The starting design is a 70-residue minibinder that lays two helices against a largely helical patch of a bacterial protein containing DUF1814.

Target sequence: MLNFDDILSYYPKHLHVFKDNILKEYLQHKILDILFSTKYSNQLVFLGGTSIRIIHNSTRFSEDLDFDNSGLNQSDFLHLANNIQYRLSLEGYEVEIKNVIKTAAYHCYIKFPGLLYEQGLSGHKEEKILIQLDAEPQKYEYLPEKYFLNKFGIFRYLTVTPLPLLLAQKICACLCRKRTKGRDF

Starting design: SEEMMEEIEKVADKVMKYVKEMMKQKMKKMLKKGMSKKDVKRMMKNIKKFAKEQMKELKELLREILERAV

Modelled complex:
Amino acid sequence: MLNFDDILSYYPKHLHVFKDNILKEYLQHKILDILFSTKYSNQLVFLGGTSIRIIHNSTRFSEDLDFDNSGLNQSDFLHLANNIQYRLSLEGYEVEIKNVIKTAAYHCYIKFPGLLYEQGLSGHKEEKILIQLDAEPQKYEYLPEKYFLNKFGIFRYLTVTPLPLLLAQKICACLCRKRTKGRDF
Amino acid sequence: SEEMMEEIEKVADKVMKYVKEMMKQKMKKMLKKGMSKKDVKRMMKNIKKFAKEQMKELKELLREILERAV
């Protein structure tokens, strides 16, 4: 576990005001390291807005960890979620998880109670960092790419969705939102 | 640079190929749910127009990404 000043050292100074986002992004890296250290990662490909942020350095912070699932069943996902909680607890984190299992879509809500307060980033003891991990059935055939994650003292090969497909999915999502609420990138 | 602009165009072309495939799959599903062929064709034209309007923003995002990869 890095202290918060060490985490900040990975960011340019103009971003240091976004302390909540920075702490969340560090925790996202920790979770990716754990996830891709397990055999369960053989059936998962990292994608979505956070993949664009972490792998391709987009300027906007992103919240959720999204994955294409090509073969994990419910039991596998629950074991993965428990492993993430366990591995984080060994580093001194207080971690709560809640799993929501739908027919083919698996969700894990990873909560860090009191962490913001302990780091002096919130005046509210009840405020929790929440990181949502989503695994949904892979809809499109593609060749996943390897990416070497090298940040925060983490060294881990990730399996990732190619950039053109990531951007295409973002455009299609924007089209759906424009019909309902007019949200953009 | 010319090399960066060529790469941006190549990636943008791949992106648009994927967008077309994803929209075709959505339209096929809408046809199964009873949407008329006329309405589906109109929706495809509107999506194509919208995707072209987003091309400038897409290329700007790609420029930012590729510049940071250096």

All structures and effects on binding are computed, and none has been checked by experiment.

On binder helix 1, Lys14, Val15, Tyr18, Val19, Met22 and Met23 follow the target helix from Pro164 to Cys172, while Met22 and Gln25 reach the target's loop residue Tyr140. On binder helix 2, Phe50 meets target Leu175 and Lys178, and Leu58 and Leu62 cover target Leu167. Farther along, the binder's Ile65 and Arg68 rest by target His56 and Asn57. This design is the initial running best, and every edit is made to the binder.

Mutant 1 has aspartate in place of Gln25, which lies against target Tyr140, and glycine in place of Ile65, which contacts target His56 and Leu163. The pair is predicted to render the binder far less potent at binding the target. Asp25 only grazes the target tyrosine, and Gly65 hardly reaches target His56 and Asn57. Binder Ile47 picks up target Leu175, but binder Arg68 loses its hydrogen bond to the backbone of target Asn57. Both replacements are shorter and less suited to a helix, so either could be responsible.

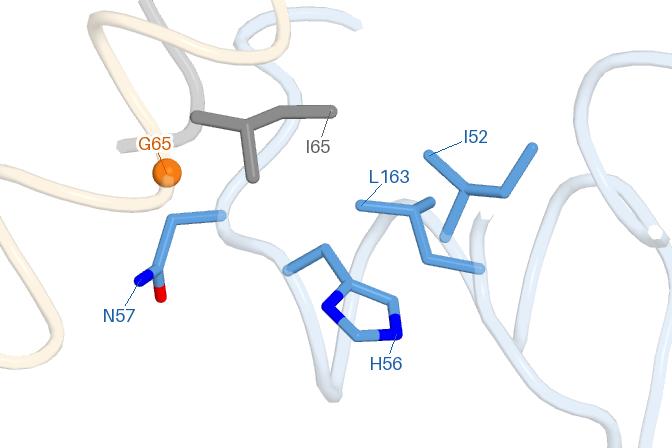
Glycine in place of Ile65 near target His56, Asn57 and Leu163, with the old side chain gray, the new residue orange and the target's residues blue. Only one of the repeated predictions is pictured each time, with dashes for its possible hydrogen bonds; some don't hold up in repeat predictions, and the text doesn't count them.

Mutant 2 has threonine in place of Val15, which sits among target Pro164, Leu167 and Ala168. For this variant, predicted affinity relative to the running best stays about level. Thr15 keeps those neighbors and hydrogen-bonds to the backbone of target Pro164. Elsewhere the binder gains contact with target Phe185, while its Leu58 leaves target Ile171. Threonine is shaped much like valine, and the new bond may only repay the cost of burying a hydroxyl. The edit is not kept.

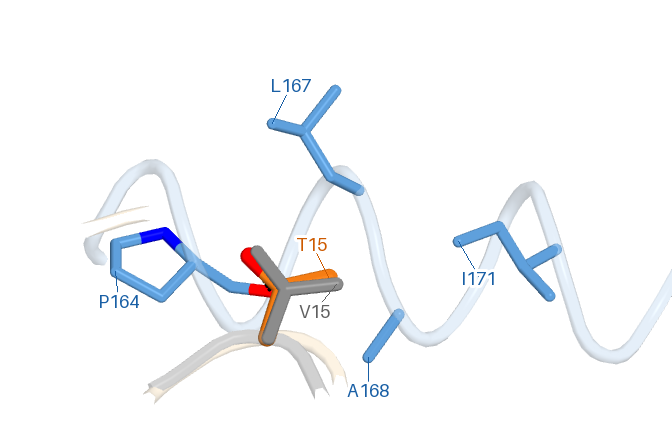
Threonine in place of Val15, with target Pro164, Leu167 and Ala168.

Mutant 3 has asparagine in place of Leu61, phenylalanine in place of Leu62 and arginine in place of Glu64. Leu62 rests on target Leu167, which Leu61 only brushes, and Glu64 skims target Thr59. With these edits, the binder's modeled affinity falls steeply. No reliable bound arrangement emerges, so there are no new contacts to read. Asparagine may weaken the helix, or phenylalanine may crowd the interface.

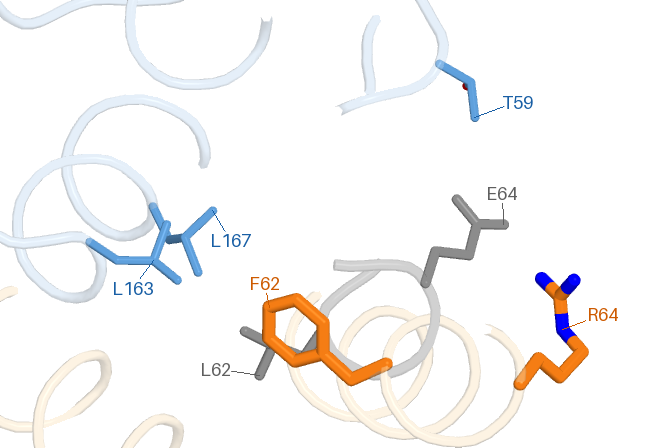
Phenylalanine in place of Leu62 and arginine in place of Glu64, with target Thr59, Leu163 and Leu167.

Mutant 4 has tyrosine in place of Lys26, methionine in place of Gln54 and tyrosine in place of Arg68. Lys26 and Gln54 lightly touch target Cys176 and Phe185, respectively, and Arg68 bonds to the backbone of target Asn57. Predicted binding trails that of the running best by a wide margin. The binder cannot be placed with confidence, and the cause remains unresolved among the three edits.

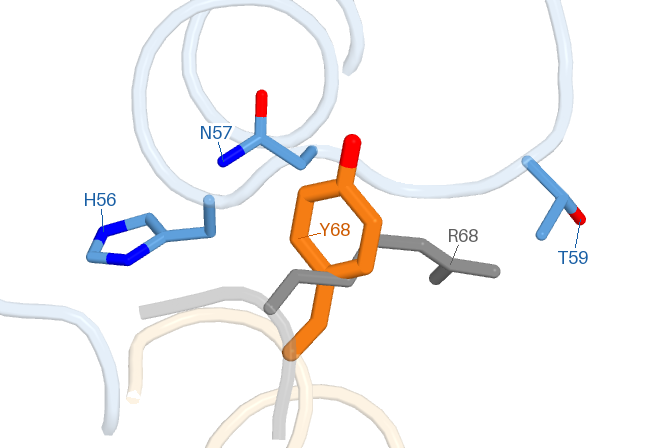
Tyrosine in place of Arg68, beside target His56, Asn57 and Thr59.

Mutant 5 has lysine in place of Tyr18, phenylalanine in place of Lys26 and leucine in place of Ile65. Tyr18 covers target Pro164, Leu165 and Ala168, Lys26 grazes target Cys176, and Ile65 meets target His56 and Leu163. The edits are expected to render the binder much less potent. Its position on the target becomes uncertain. A charge facing the nonpolar patch under Tyr18 is one plausible cause, though it is not tested alone.

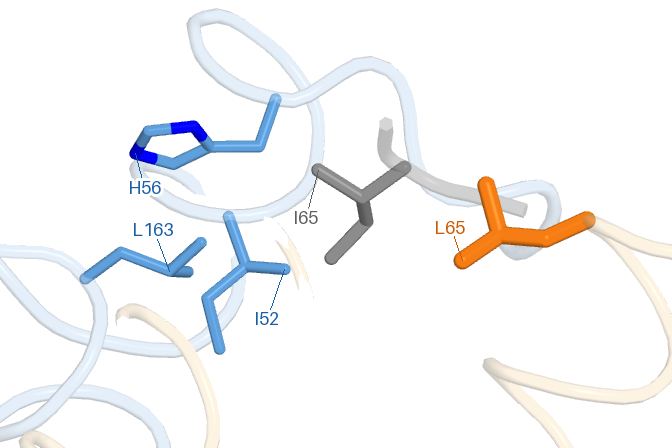
Leucine in place of Ile65, laid onto the earlier design's pose, with target Ile52, His56 and Leu163.

Mutant 6 has methionine in place of Glu21, which makes no lasting target contact, and alanine in place of Leu58, which contacts target Leu167 and Ile171. For this variant, computed affinity relative to the running best rises. Met21 settles against target Tyr140, and Ala58 retains target Ile171. Binder Ile47, Gln54 and Leu61 now engage target Leu175, Ile171 and Lys170, respectively, although helix 1 gives up some contact with target Leu165 and Ala168. Methionine's flexible, nonpolar chain suits an aromatic ring, and the small alanine may let helix 2 settle differently. Their contributions cannot be separated, and both enter the running best.

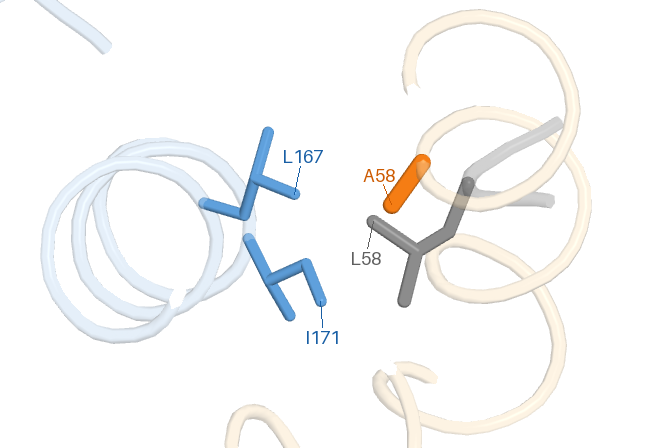
Alanine in place of Leu58, with target Leu167 and Ile171.

Mutant 7 has asparagine in place of Tyr18, now on target Pro164 and Leu165, and valine in place of Ala51, which just reaches target Ile171. With the binder so modified, its predicted affinity holds roughly steady. Asn18 keeps only target Leu165, and Val51 remains marginal. The aromatic ring at binder position 18 appears dispensable in this pairing. Neither edit is retained.

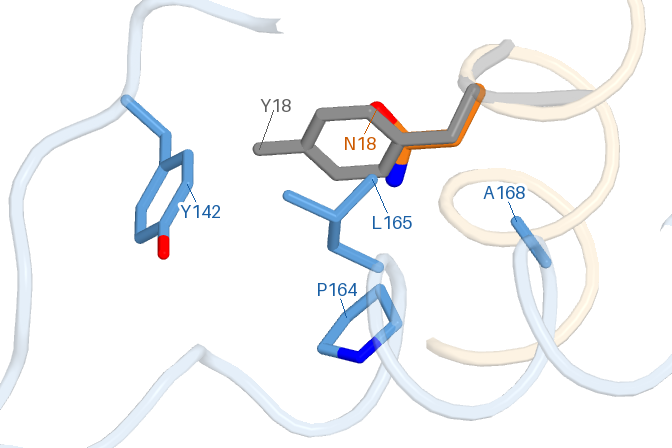
Asparagine in place of Tyr18, with target Tyr142, Pro164, Leu165 and Ala168.

Mutant 8 has lysine in place of Tyr18, lysine in place of Glu64 and leucine in place of Arg68. In the running best, Tyr18 covers target Pro164 and Leu165, Glu64 hydrogen-bonds to target Thr59, and Arg68 bonds to the backbone of target Asn57. Modeled binding lags far behind that of the running best. There is no dependable pose to inspect. Lys18 is shared with mutant 5, which makes it a suspect, but replacing the hydrogen-bonding residues on helix 2 could matter as much.

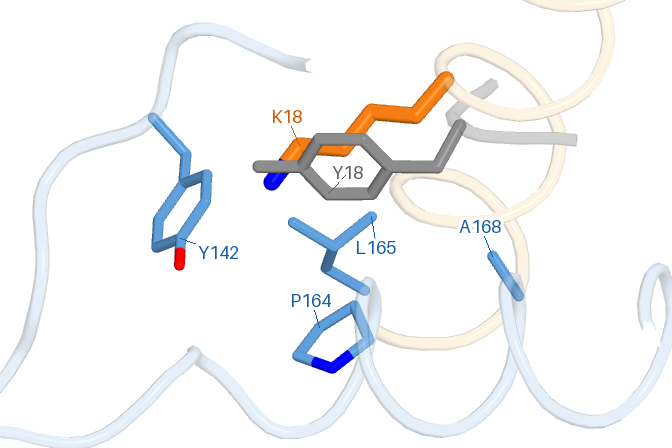
Lysine in place of Tyr18, laid onto the earlier design's pose, with target Tyr142, Pro164 and Leu165.

Mutant 9 has glutamate in place of Lys14, threonine in place of Val15 and valine in place of Lys56. Lys14 and Val15 both lean on target Pro164, while Lys56 has no consistent target partner. The edits render the binder neither clearly more nor less potent in the prediction. Glu14 keeps the proline contact, Thr15 again bonds to that proline's backbone, and Val56 stays out of the interface. The sign of the charge at binder position 14 seems to matter little. The running best is unchanged.

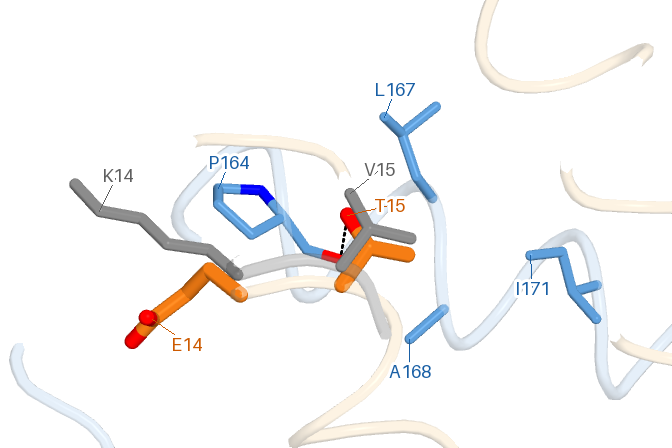
Threonine in place of Val15 and glutamate in place of Lys14, with target Pro164, Leu167 and Ala168.

Mutant 10 has tyrosine in place of Met21, which rests on target Tyr140, and histidine in place of Arg68, the partner of target Asn57. For this variant, expected affinity stays about level with the running best. Tyr21 still meets the target ring, whereas His68 loses the hydrogen bond and only brushes target Asn57 and Thr59. That bond may be worth little, unless the tyrosine offsets its loss. Both edits are set aside.

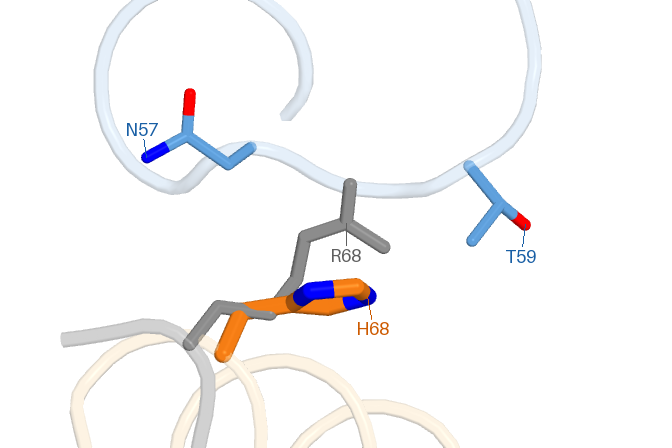
Histidine in place of Arg68, beside target Asn57 and Thr59.

Mutant 11 has proline in place of Glu64, which touches and hydrogen-bonds to target Thr59. With this edit, the binder's predicted affinity falls. Pro64 has no stable contact, and other helix 2 residues lose their hold on target Lys170, Ile171 and Leu175. Proline lacks the backbone amide hydrogen that a helix uses, so it probably distorts the helix as well as removing the bond to the target.

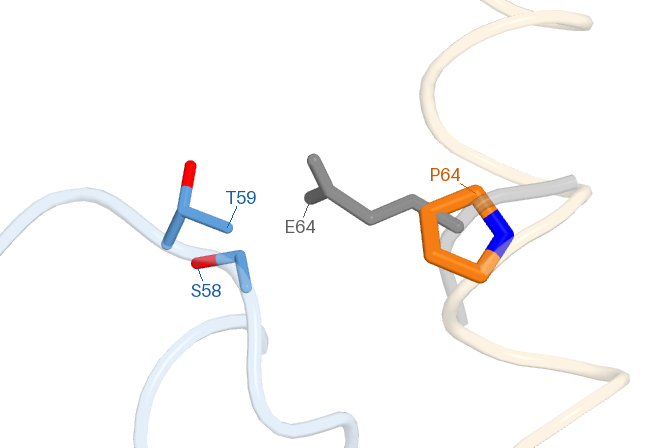
Proline in place of Glu64, beside target Ser58 and Thr59.

Mutant 12 has arginine in place of Lys14, phenylalanine in place of Met22 and tyrosine in place of Phe50. Lys14 meets target Pro164, Met22 nestles among target Tyr140, Ala168, Gln169 and Cys172, and Phe50 covers target Cys174 and Leu175. Computed binding resembles that of the running best. Each replacement keeps the old contacts, with Phe22 adding target Leu165 and Tyr50 adding target Lys178. Binder Ala58 and Leu61 slip off target Ile171 and Lys170, perhaps canceling the gains. None of the edits is carried forward.

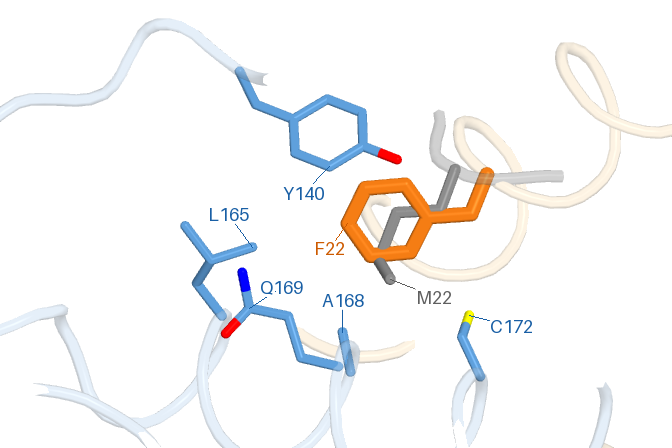
Phenylalanine in place of Met22, among target Tyr140, Leu165, Gln169 and Cys172.

Mutant 13 has phenylalanine in place of Ile47, which lies against target Leu175. The edit is predicted to render the binder more potent at binding the target. Yet Phe47 only grazes that leucine, and binder Ala58 and Leu61 lose contact with target Ile171 and Lys170. The contacts do not explain the gain. Phe47 joins Met21 and Ala58 in the running best.

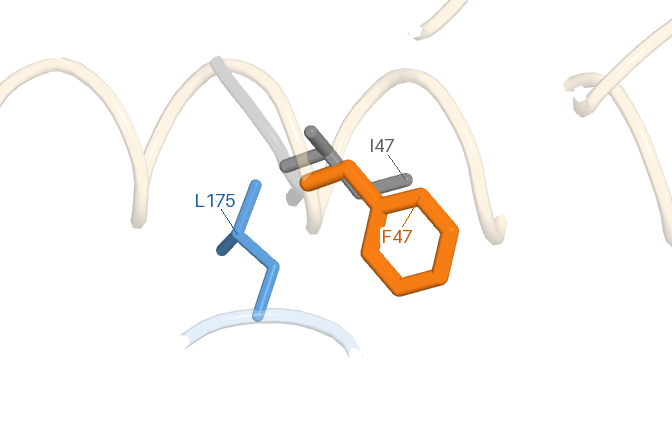
Phenylalanine in place of Ile47, beside target Leu175.

Mutant 14 has leucine in place of Met22, which contacts target Tyr140, Ala168, Gln169 and Cys172. For this variant, modeled affinity relative to the running best stays about level. Leu22 has the same neighbors. Taken with mutant 12, this suggests that the site accepts sizable hydrophobic side chains of several shapes. Methionine stays.

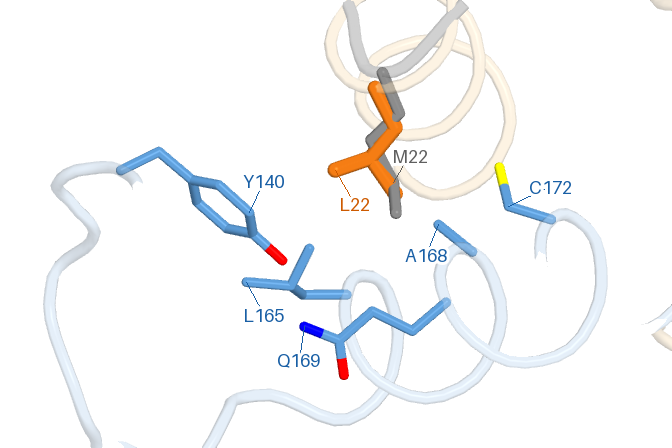
Leucine in place of Met22, among target Tyr140, Ala168, Gln169 and Cys172.

Mutant 15 has threonine in place of Val15, tryptophan in place of Phe47 and arginine in place of Phe50. Val15 sits on target Pro164, Leu167 and Ala168, Phe47 skims target Leu175, and Phe50 covers target Cys174 and Leu175. Predicted binding surpasses that of the running best. Thr15 bonds to the backbone of target Pro164, and Trp47 spans target Leu175 and Phe185. Arg50 bonds to the backbone of target Leu175 and lies along target Lys178. Binder Lys26 and Leu61 also gain target Phe185 and Lys170, and binder Arg68 adds a bond to target Asn57.

Since Thr15 makes little difference in earlier mutants, the broad indole or arginine's reach to the backbone is the likelier source of the gain, though neither is isolated. All three edits enter the running best.

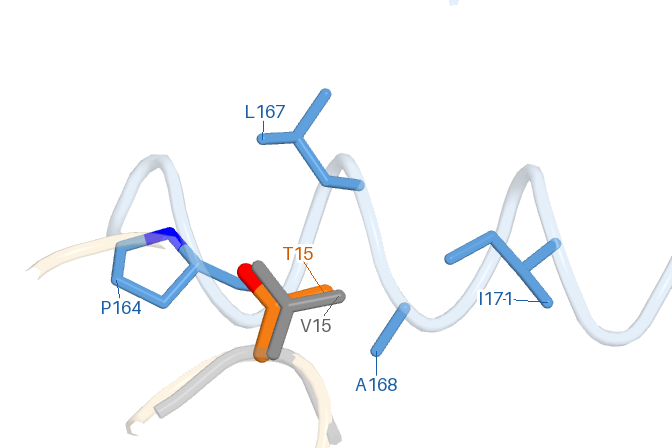
Threonine in place of Val15, with target Pro164, Leu167, Ala168 and Ile171.

Mutant 16 has phenylalanine in place of Thr15, which bonds to target Pro164 and touches target Leu167 and Ala168, and leucine in place of Ala51, which brushes target Ile171 and Leu175. With these edits, the binder's computed affinity falls sharply. Phe15 extends to target Ile171 but forfeits the hydrogen bond, and Leu51 makes only faint contact. Binder Val19 loses target Ile171 and Cys172, while binder Lys26 trades target Phe185 for Cys176. The bulky ring may prop helix 1 away, although the leucine could share the blame.

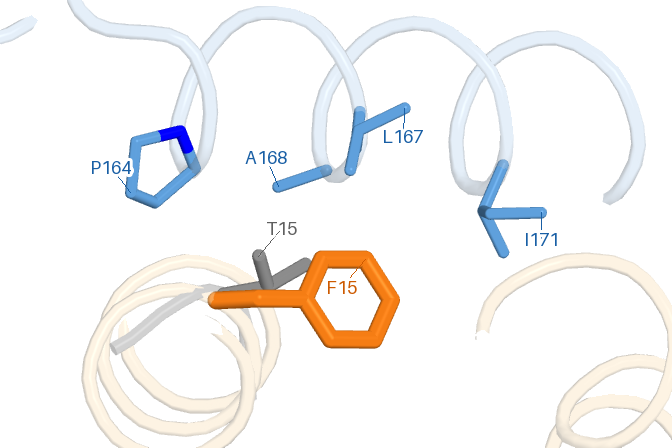
Phenylalanine in place of Thr15, with target Pro164, Leu167, Ala168 and Ile171.

The overall best is mutant 15, which differs from the start by Thr15, Met21, Trp47, Arg50 and Ala58. It is predicted to bind far better than the starting design, with a confidently modeled interface.

Final design: SEEMMEEIEKVADKTMKYVKMMMKQKMKKMLKKGMSKKDVKRMMKNWKKRAKEQMKEAKELLREILERAV

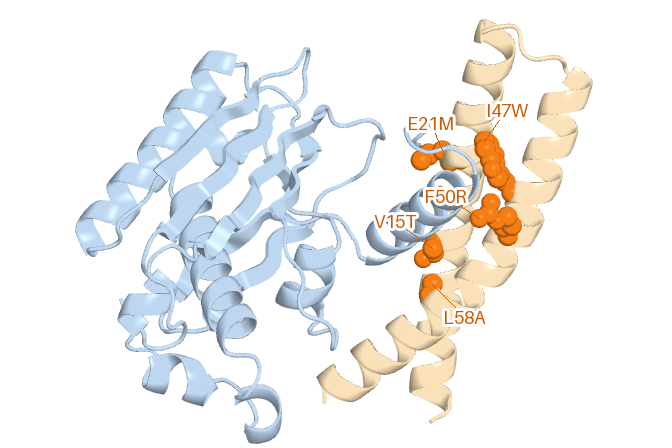
The whole final complex, with the target pale blue, the binder pale orange and the side chains that differ from the start as orange spheres.

Against this target, the predictions favor a mostly nonpolar binder face along the target helix from Pro164 to Leu175. On binder helix 1, that means compact valine or threonine at 15, Val19 seated on target Ala168, Ile171 and Cys172, and methionine, leucine or phenylalanine at 22. Methionine or tyrosine at binder position 21 extends the face to target Tyr140.

On binder helix 2, they favor an aromatic residue at 47, the only position where a lone edit improves predicted binding. Tryptophan there, arginine at 50 and alanine at 58 are each supported only in combination. The best design also keeps nonpolar Leu61, Leu62 and Ile65, with its Glu64 and Arg68 hydrogen-bonding to the target loop at Thr59 and Asn57, though histidine appears tolerated at binder position 68.

The clearest thing to avoid in the binder is proline at 64. Glycine at 65, lysine at 18 and a bulky ring at 15 also look risky, but their large predicted losses all come alongside other edits.